# Substitutions in a minibinder against a molybdenum-binding protein

The starting design was a helical minibinder of 77 residues, set against a molybdenum-binding protein from Campylobacterales, or possibly one domain of it.

Target sequence: MANQAEIIKQYLNENGKINCLDGFKLARKLNIDPGEIAELTKKYGIKIDNCELGVFGDNDFGERRDDIYEKLSLKADNEKKLECSVAWEVAQEFSLKKVGSTTKKSDIEVIYCQLGCFRRRIHHGSKS

Starting binder sequence: NMSYSEALREARRLAERFLRLLRDENSDKDEVFEAFEELERFAEENAGDSEEMDRIVDRSMYAFFFHQPGGYEFLLQ

All structures and outcomes here were predicted, with no affinity measurements behind them.

The binder sat on the target through its second and third helices. On helix 2, F33 and F36 lay against target K25, while E37 and E40 formed salt bridges to it. On helix 3, M61, Y62, F65 and F66 covered a largely hydrophobic patch including target L21, F24 and W88, and F64 met target R28. Binder D49, E51 and D54 paired with target K98, R65 and K97, respectively.

A script chose the substitutions. Each variant was built on and compared with the current lead, initially the starting design.

## F36Q + E37I + E51D

F36Q + E37I + E51D came out far behind the starting design in the prediction. Binder Q36 and I37 no longer engaged target K25, which lost both an aromatic neighbor and a charge partner. Binder D51 kept the salt bridge to target R65 and added one to K98, so the losses around K25 were the likelier cause.

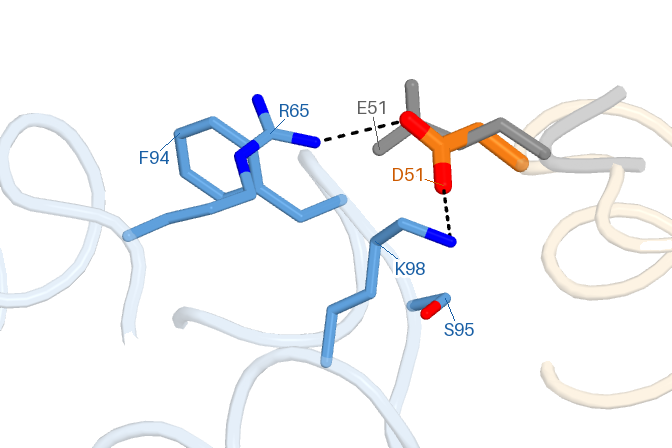
E51D near target R65, F94, S95 and K98, with the old side chain gray, the new one orange and target residues blue. Here and below, any dashes link polar atoms that lie close in one sampled model; a bond that most other predictions lack is treated as absent in the text.

## F33M + F36L

With F33M + F36L, the design moved ahead in the prediction and became the current lead. Binder M33 still lay against target K25 but left target K29, and L36 only grazed K25. Elsewhere, binder K29 gained a hydrogen bond to the backbone of target R28, despite their like charges, and binder E51 reached target F94. Slimmer side chains may have let helix 2 settle differently.

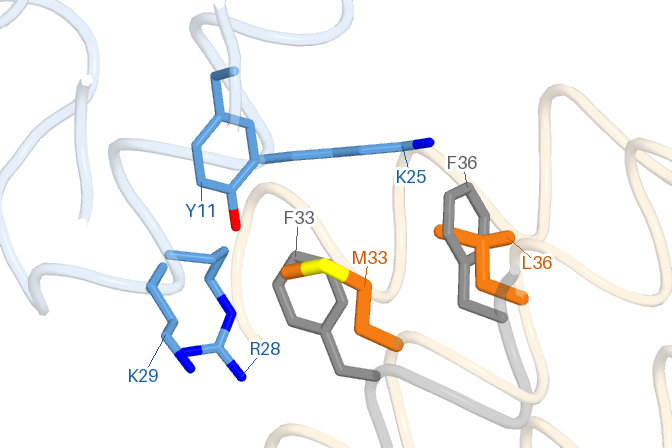
F33M + F36L beside target Y11, K25, R28 and K29.

## M33Y + E40N

The prediction put M33Y + E40N far behind. Binder Y33 merely brushed target Y11 and K25, and neutral N40 could not replace the salt bridge to K25. Binder K29 also lost its hydrogen bond to target R28. Either the bulky ring or the missing charge could have been responsible.

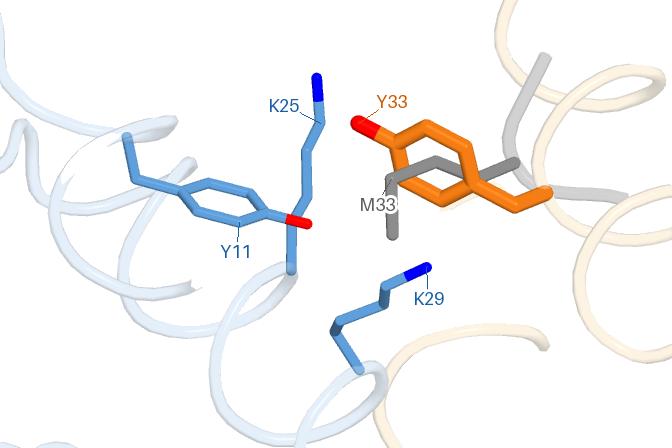
M33Y with target Y11, K25 and K29.

## Y62N + L75V

Y62N + L75V finished about level and was not kept. On helix 3, N62 stayed against target Q92 but lost the tyrosine's contact with W88. Position 75, on helix 4, had no stable contact either way. New interactions, from binder E51 to target K98 and from binder R55 to target Q92 and E93, may have compensated.

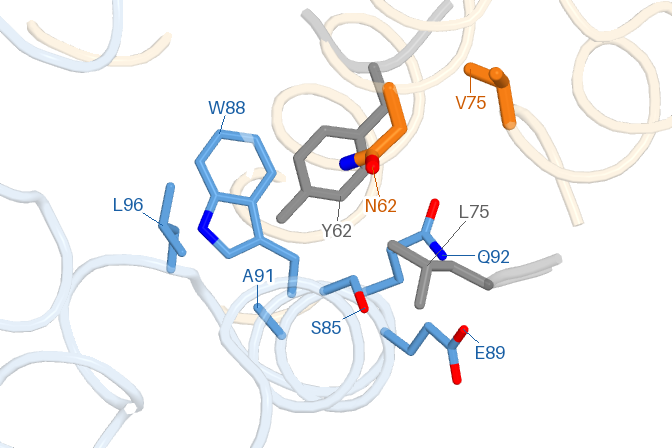
Y62N + L75V with target W88, A91, Q92 and L96.

## K29R + E40A

K29R + E40A fell far behind in the prediction. Binder R29 preserved the hydrogen bond to the backbone of target R28, whereas A40 lost touch with the target. The missing salt bridge to target K25 was the clearest change, although the arginine could also have contributed.

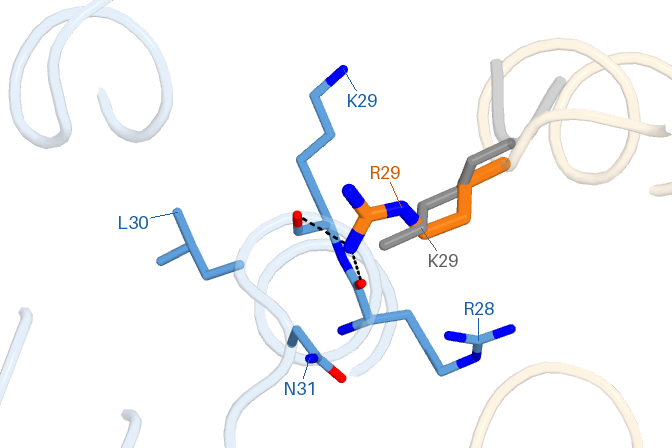
K29R near target R28, K29, L30 and N31.

## K29R + L36R + F74Y

For K29R + L36R + F74Y, the predicted outcome was far behind the current lead. No reliable binding geometry emerged, so new contacts could not be read. Binder positions 29 and 36 had faced target R28 and K25, and added positive charge there was plausibly repulsive. Binder F74, on helix 4, had made no lasting contact.

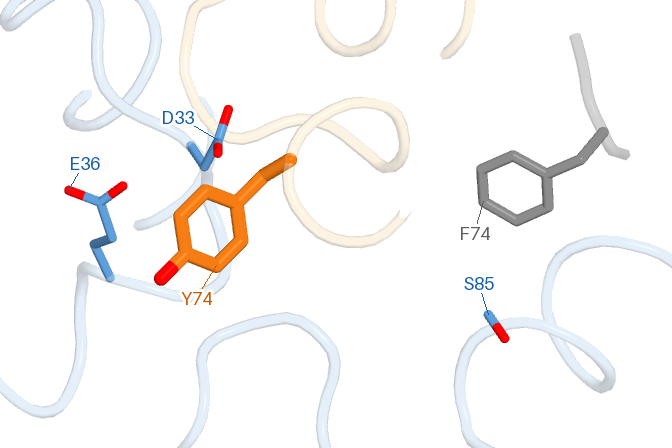
F74Y near target D33, E36 and S85, with the variant overlaid on the earlier design's pose.

## E40I + L75M

E40I + L75M came out behind. Isoleucine at binder position 40 gave up the salt bridge to target K25, while M75 gained only a glancing contact with target Q92. A hydrophobic side chain was apparently a poor replacement for an acid facing lysine.

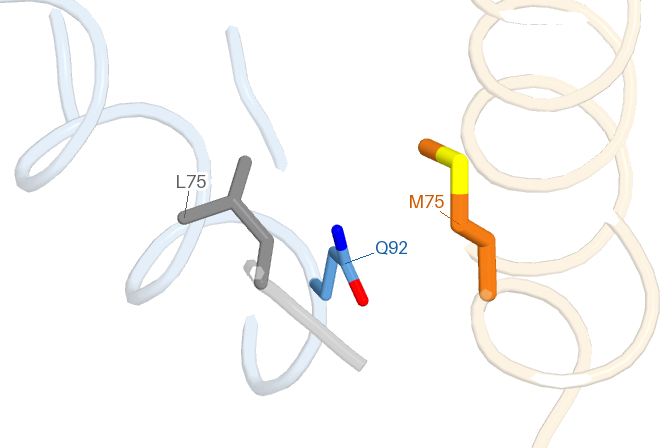
L75M beside target Q92, with the old binder overlaid on the new pose.

## L22A + M61R + Y62M

The prediction placed L22A + M61R + Y62M ahead, and all three substitutions were carried forward. On helix 1, A22 dropped a marginal contact with target R28. Binder R61 lay against target L21 as methionine had, presumably through its aliphatic stem. Binder M62 kept target W88 and Q92 and added A91, suggesting that a flexible chain fitted this surface well. Binder K29 and D58 also gained packing against target R28 and L96, respectively. No single substitution could be credited.

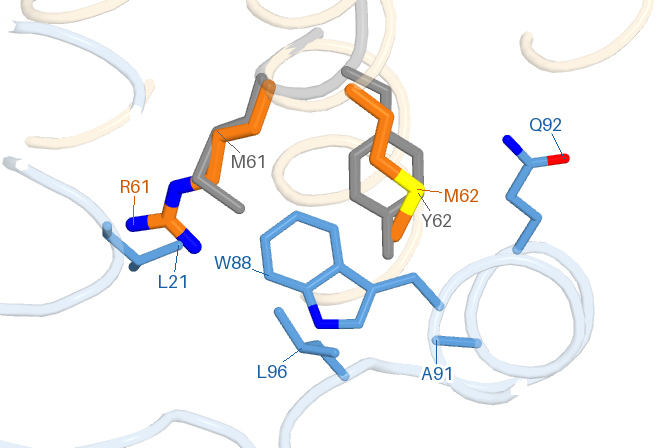
Y62M + M61R against target L21, W88, A91, Q92 and L96.

## E37D + F65L

E37D + F65L landed far behind, and the model could not place it with confidence. In the current lead, binder E37 paired with target K25, and F65 nestled among target L21, F24, K25 and W88. Aspartate kept the charge with less reach, while leucine removed a broad aromatic face, perhaps the greater disturbance.

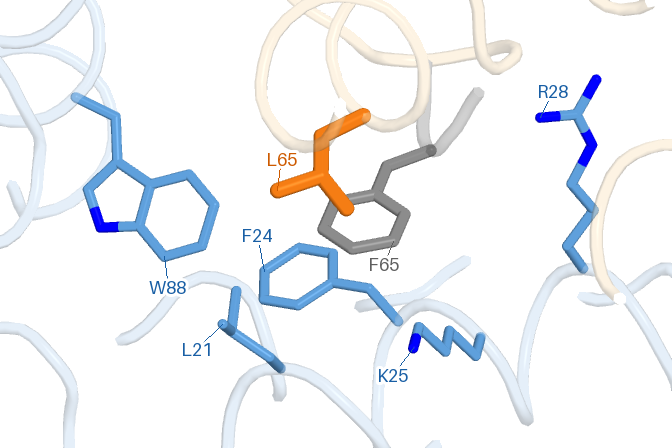
F65L among target L21, F24, K25, R28 and W88.

## R55M + F65H

R55M + F65H trailed the current lead in the prediction. On helix 3, M55 lay on target S95 instead of E93 and F94. Binder H65 kept target F24 and W88 and hydrogen-bonded to Q114, but lost L21 and K25. The smaller, more polar ring seemed to cover the patch less well. The salt bridge from binder E51 to target R65 also disappeared.

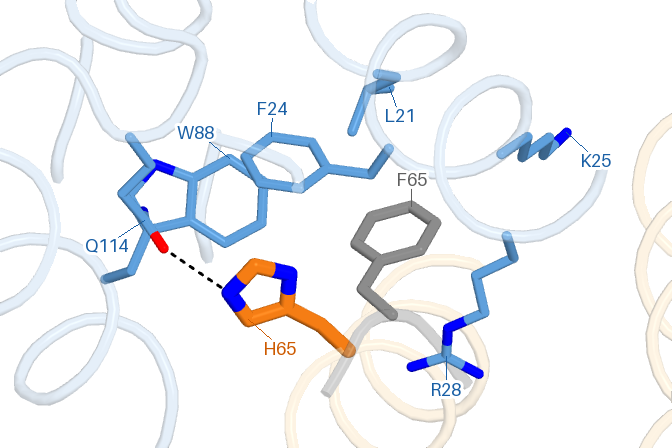
F65H with target L21, F24, K25, R28, W88 and Q114.

## E37I + E40Q

Combining E37I + E40Q left the design far behind, with no dependable model of the complex. Both binder glutamates had formed salt bridges to target K25. Glutamine retained roughly the shape of glutamate but neither replacement was charged, which suggested that this lysine needed an acidic partner.

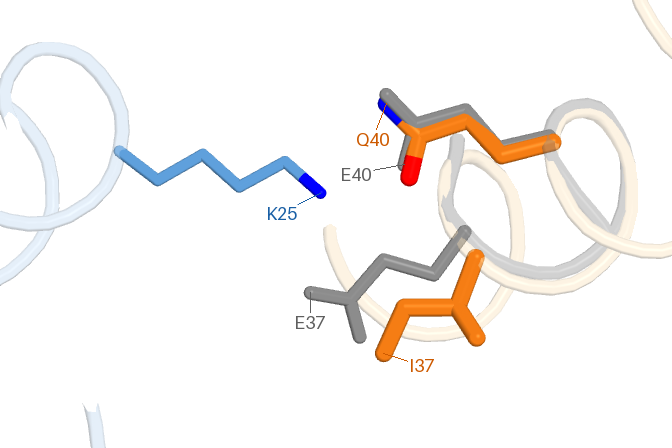
E37I + E40Q around target K25, with the variant superimposed on the earlier design's pose.

## R59N + R61T

R59N + R61T also came out far behind, its position on the target unresolved. Binder R59 had hydrogen-bonded to the backbone of target Q92, and R61 had rested on target L21. The shorter replacements might have reached neither, and both were less suited to a helix than arginine.

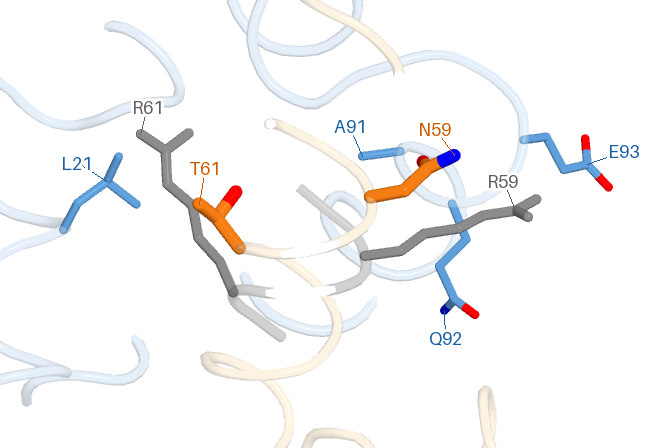
R59N + R61T near target L21, A91, Q92 and E93.

## D30N + R55V + F65L

The prediction ranked D30N + R55V + F65L far behind. On helix 2, N30 reduced a salt bridge with target K29 to a hydrogen bond. Binder V55 left target E93 and scarcely reached F94, while L65 held target F24 and W88 but lost L21 and K25. Binder K29 came away from target R28 too. The cost may have been shared, although leucine, like histidine, covered less than phenylalanine had.

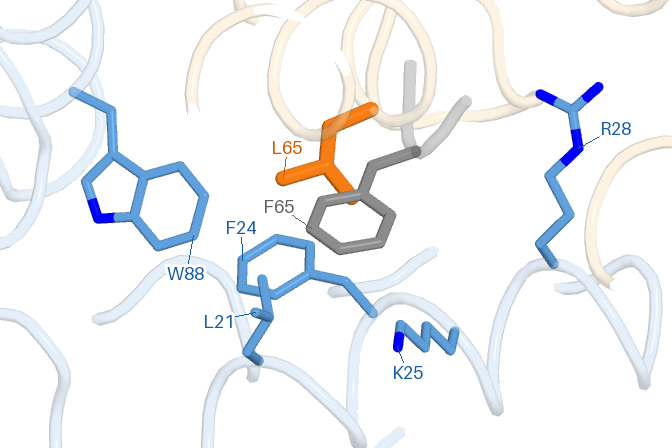
F65L beside target L21, F24, K25, R28 and W88.

## D30L + M62Y

D30L + M62Y slipped behind in the prediction. Binder L30 only skimmed target K29, without the salt bridge, and the restored Y62 touched target W88 and Q92 but not A91. Binder K29 again lost its hydrogen bond to target R28. The result fitted a preference for an acid at 30, methionine at 62, or both.

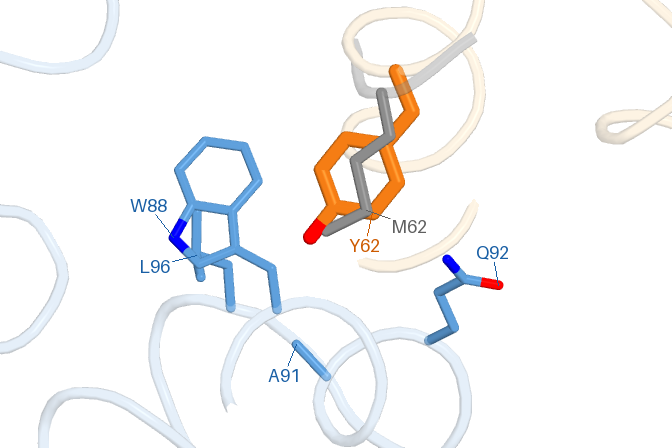
M62Y against target W88, A91, Q92 and L96.

## K29I + D54Q

K29I + D54Q came out ahead in the prediction and became the current lead. Binder I29 barely met target R28, giving up the backbone hydrogen bond but also removing a close pairing of positive charges. On helix 3, D54 had by then only rested against target S95; the longer Q54 kept that contact and hydrogen-bonded to target S95 and K98. Reduced repulsion, the new hydrogen bonds, or both could have explained the gain.

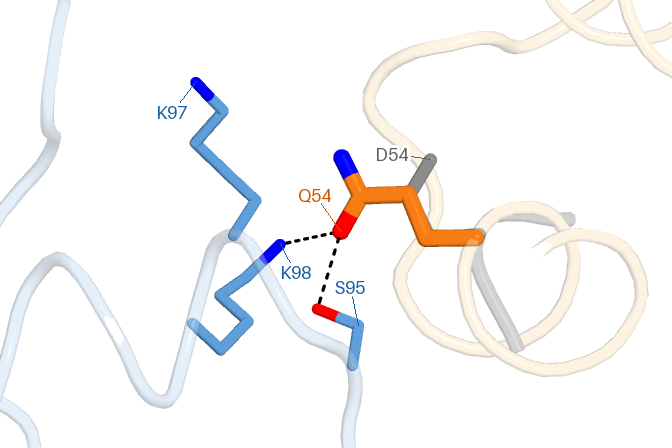
D54Q with target S95, K97 and K98.

## E37D + F74Y

Little changed in the prediction with E37D + F74Y, and the current lead stayed. Binder D37 maintained the salt bridge to target K25, and Y74 lightly touched target Q92. The shorter acid was tolerated here, pointing to F65L as the likelier problem in E37D + F65L.

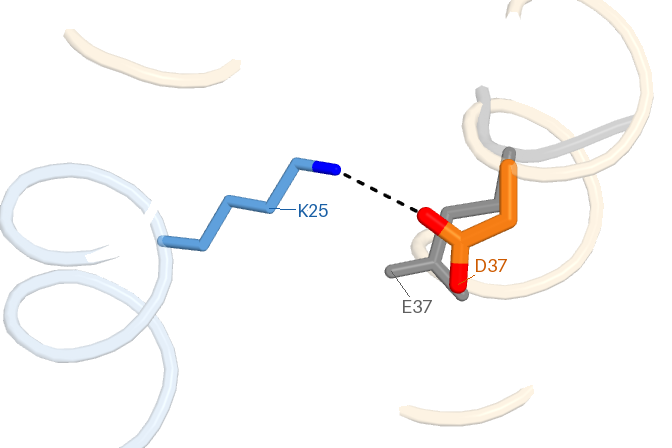
E37D facing target K25.

## A11I + R59G

A11I + R59G ran roughly even and was not adopted. Binder position 11, on helix 1, stayed clear of the target. Binder G59 lost the arginine's contacts with target Q92, but binder R55 took over the backbone hydrogen bond. Binder D49 gained a salt bridge to target K98 while E37 lost its bridge to target K25. R59 thus seemed replaceable, casting more suspicion on R61T in R59N + R61T.

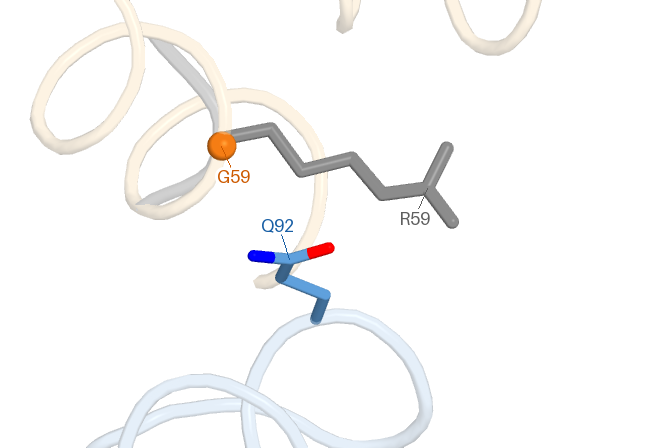
R59G next to target Q92.

## M62L + F65D

M62L + F65D dropped far behind in the prediction and yielded no trustworthy pose. Binder M62 had covered target W88, Q92 and L96, and branched leucine may have fitted differently. The likelier penalty was aspartate at binder position 65, which would have put a charge against target L21, F24 and W88, where shedding its water would be costly.

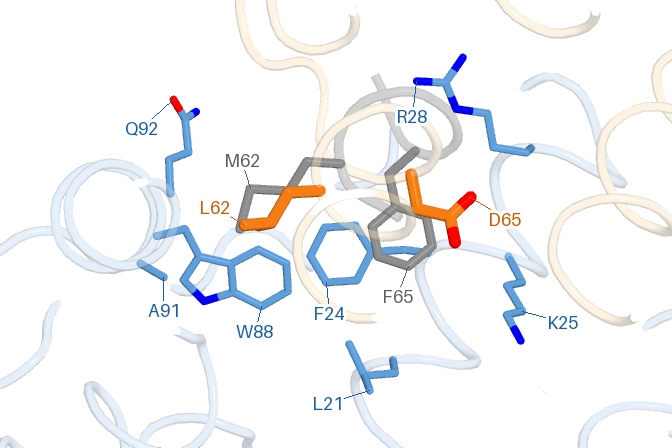
F65D + M62L near target L21, F24, K25, W88, A91 and Q92.

## L36E + F64E

With L36E + F64E, the design came out far behind, and its placement was uncertain. Binder L36 had grazed target K25, while F64 had lain against target R28 and hydrogen-bonded to it through its own backbone. Acids beside these basic residues looked complementary, but losing the ring against arginine, or crowding binder E37 and E40 with more negative charge, may have outweighed that attraction.

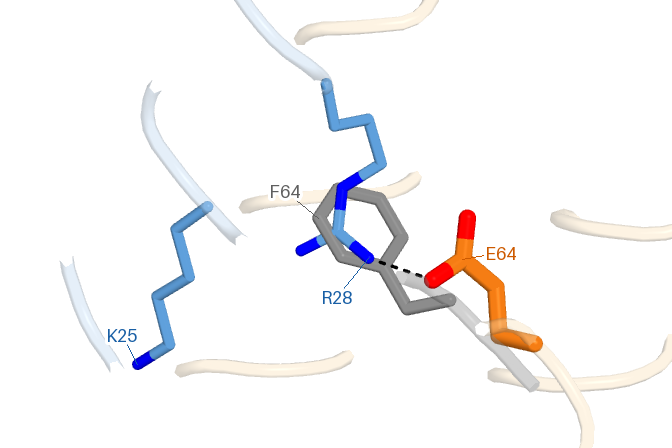
F64E beside target K25 and R28.

## The final design and what the target wants

The best design carried L22A, K29I, F33M, F36L, D54Q, M61R and Y62M. It came out far ahead of the start in the prediction, with a confidently modelled interface.

Final binder sequence: NMSYSEALREARRLAERFLRLARDENSDIDEVMEALEELERFAEENAGDSEEMQRIVDRSRMAFFFHQPGGYEFLLQ

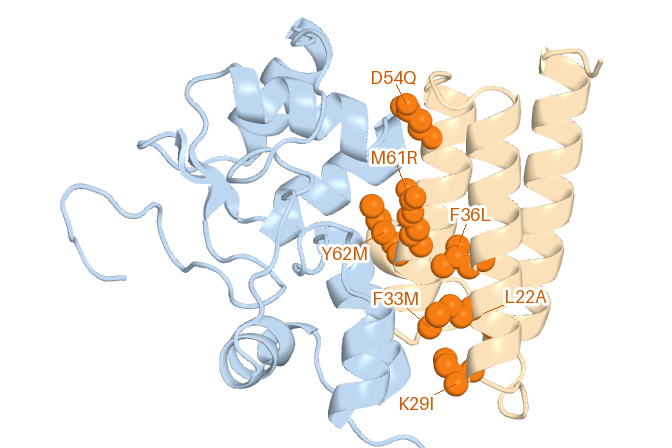
The whole final complex, with the target pale blue, the binder pale orange and side chains that differ from the start as orange spheres.

The predictions favored a hydrophobic center on binder helix 3: F65 against target L21, F24, K25 and W88, flanked by flexible M62 and by F66, which was never varied. Long side chains suited position 61 over target L21, and F64 supplied a ring against target R28.

Around that center, they favored acids at binder positions 37 and 40 for target K25, with glutamate or aspartate acceptable at 37, and D30 for target K29. The modest hydrophobic residues M33 and L36 went with an improvement, as did uncharged I29 beside target R28 together with Q54 hydrogen-bonding to target S95 and K98. Binder E51, R55 and D58 held the region around target R65 and Q92 to L96, while binder positions 11, 59 and 74 appeared tolerant of change.

The predictions argued against replacing binder F65 with smaller or polar residues, neutralizing the acids facing target K25 and K29, placing arginine at binder position 29 or 36, and introducing acids at 36 and 64 together. Because every variant combined substitutions, these preferences remained inferences, best supported at positions 40 and 65, where several different replacements all came out behind.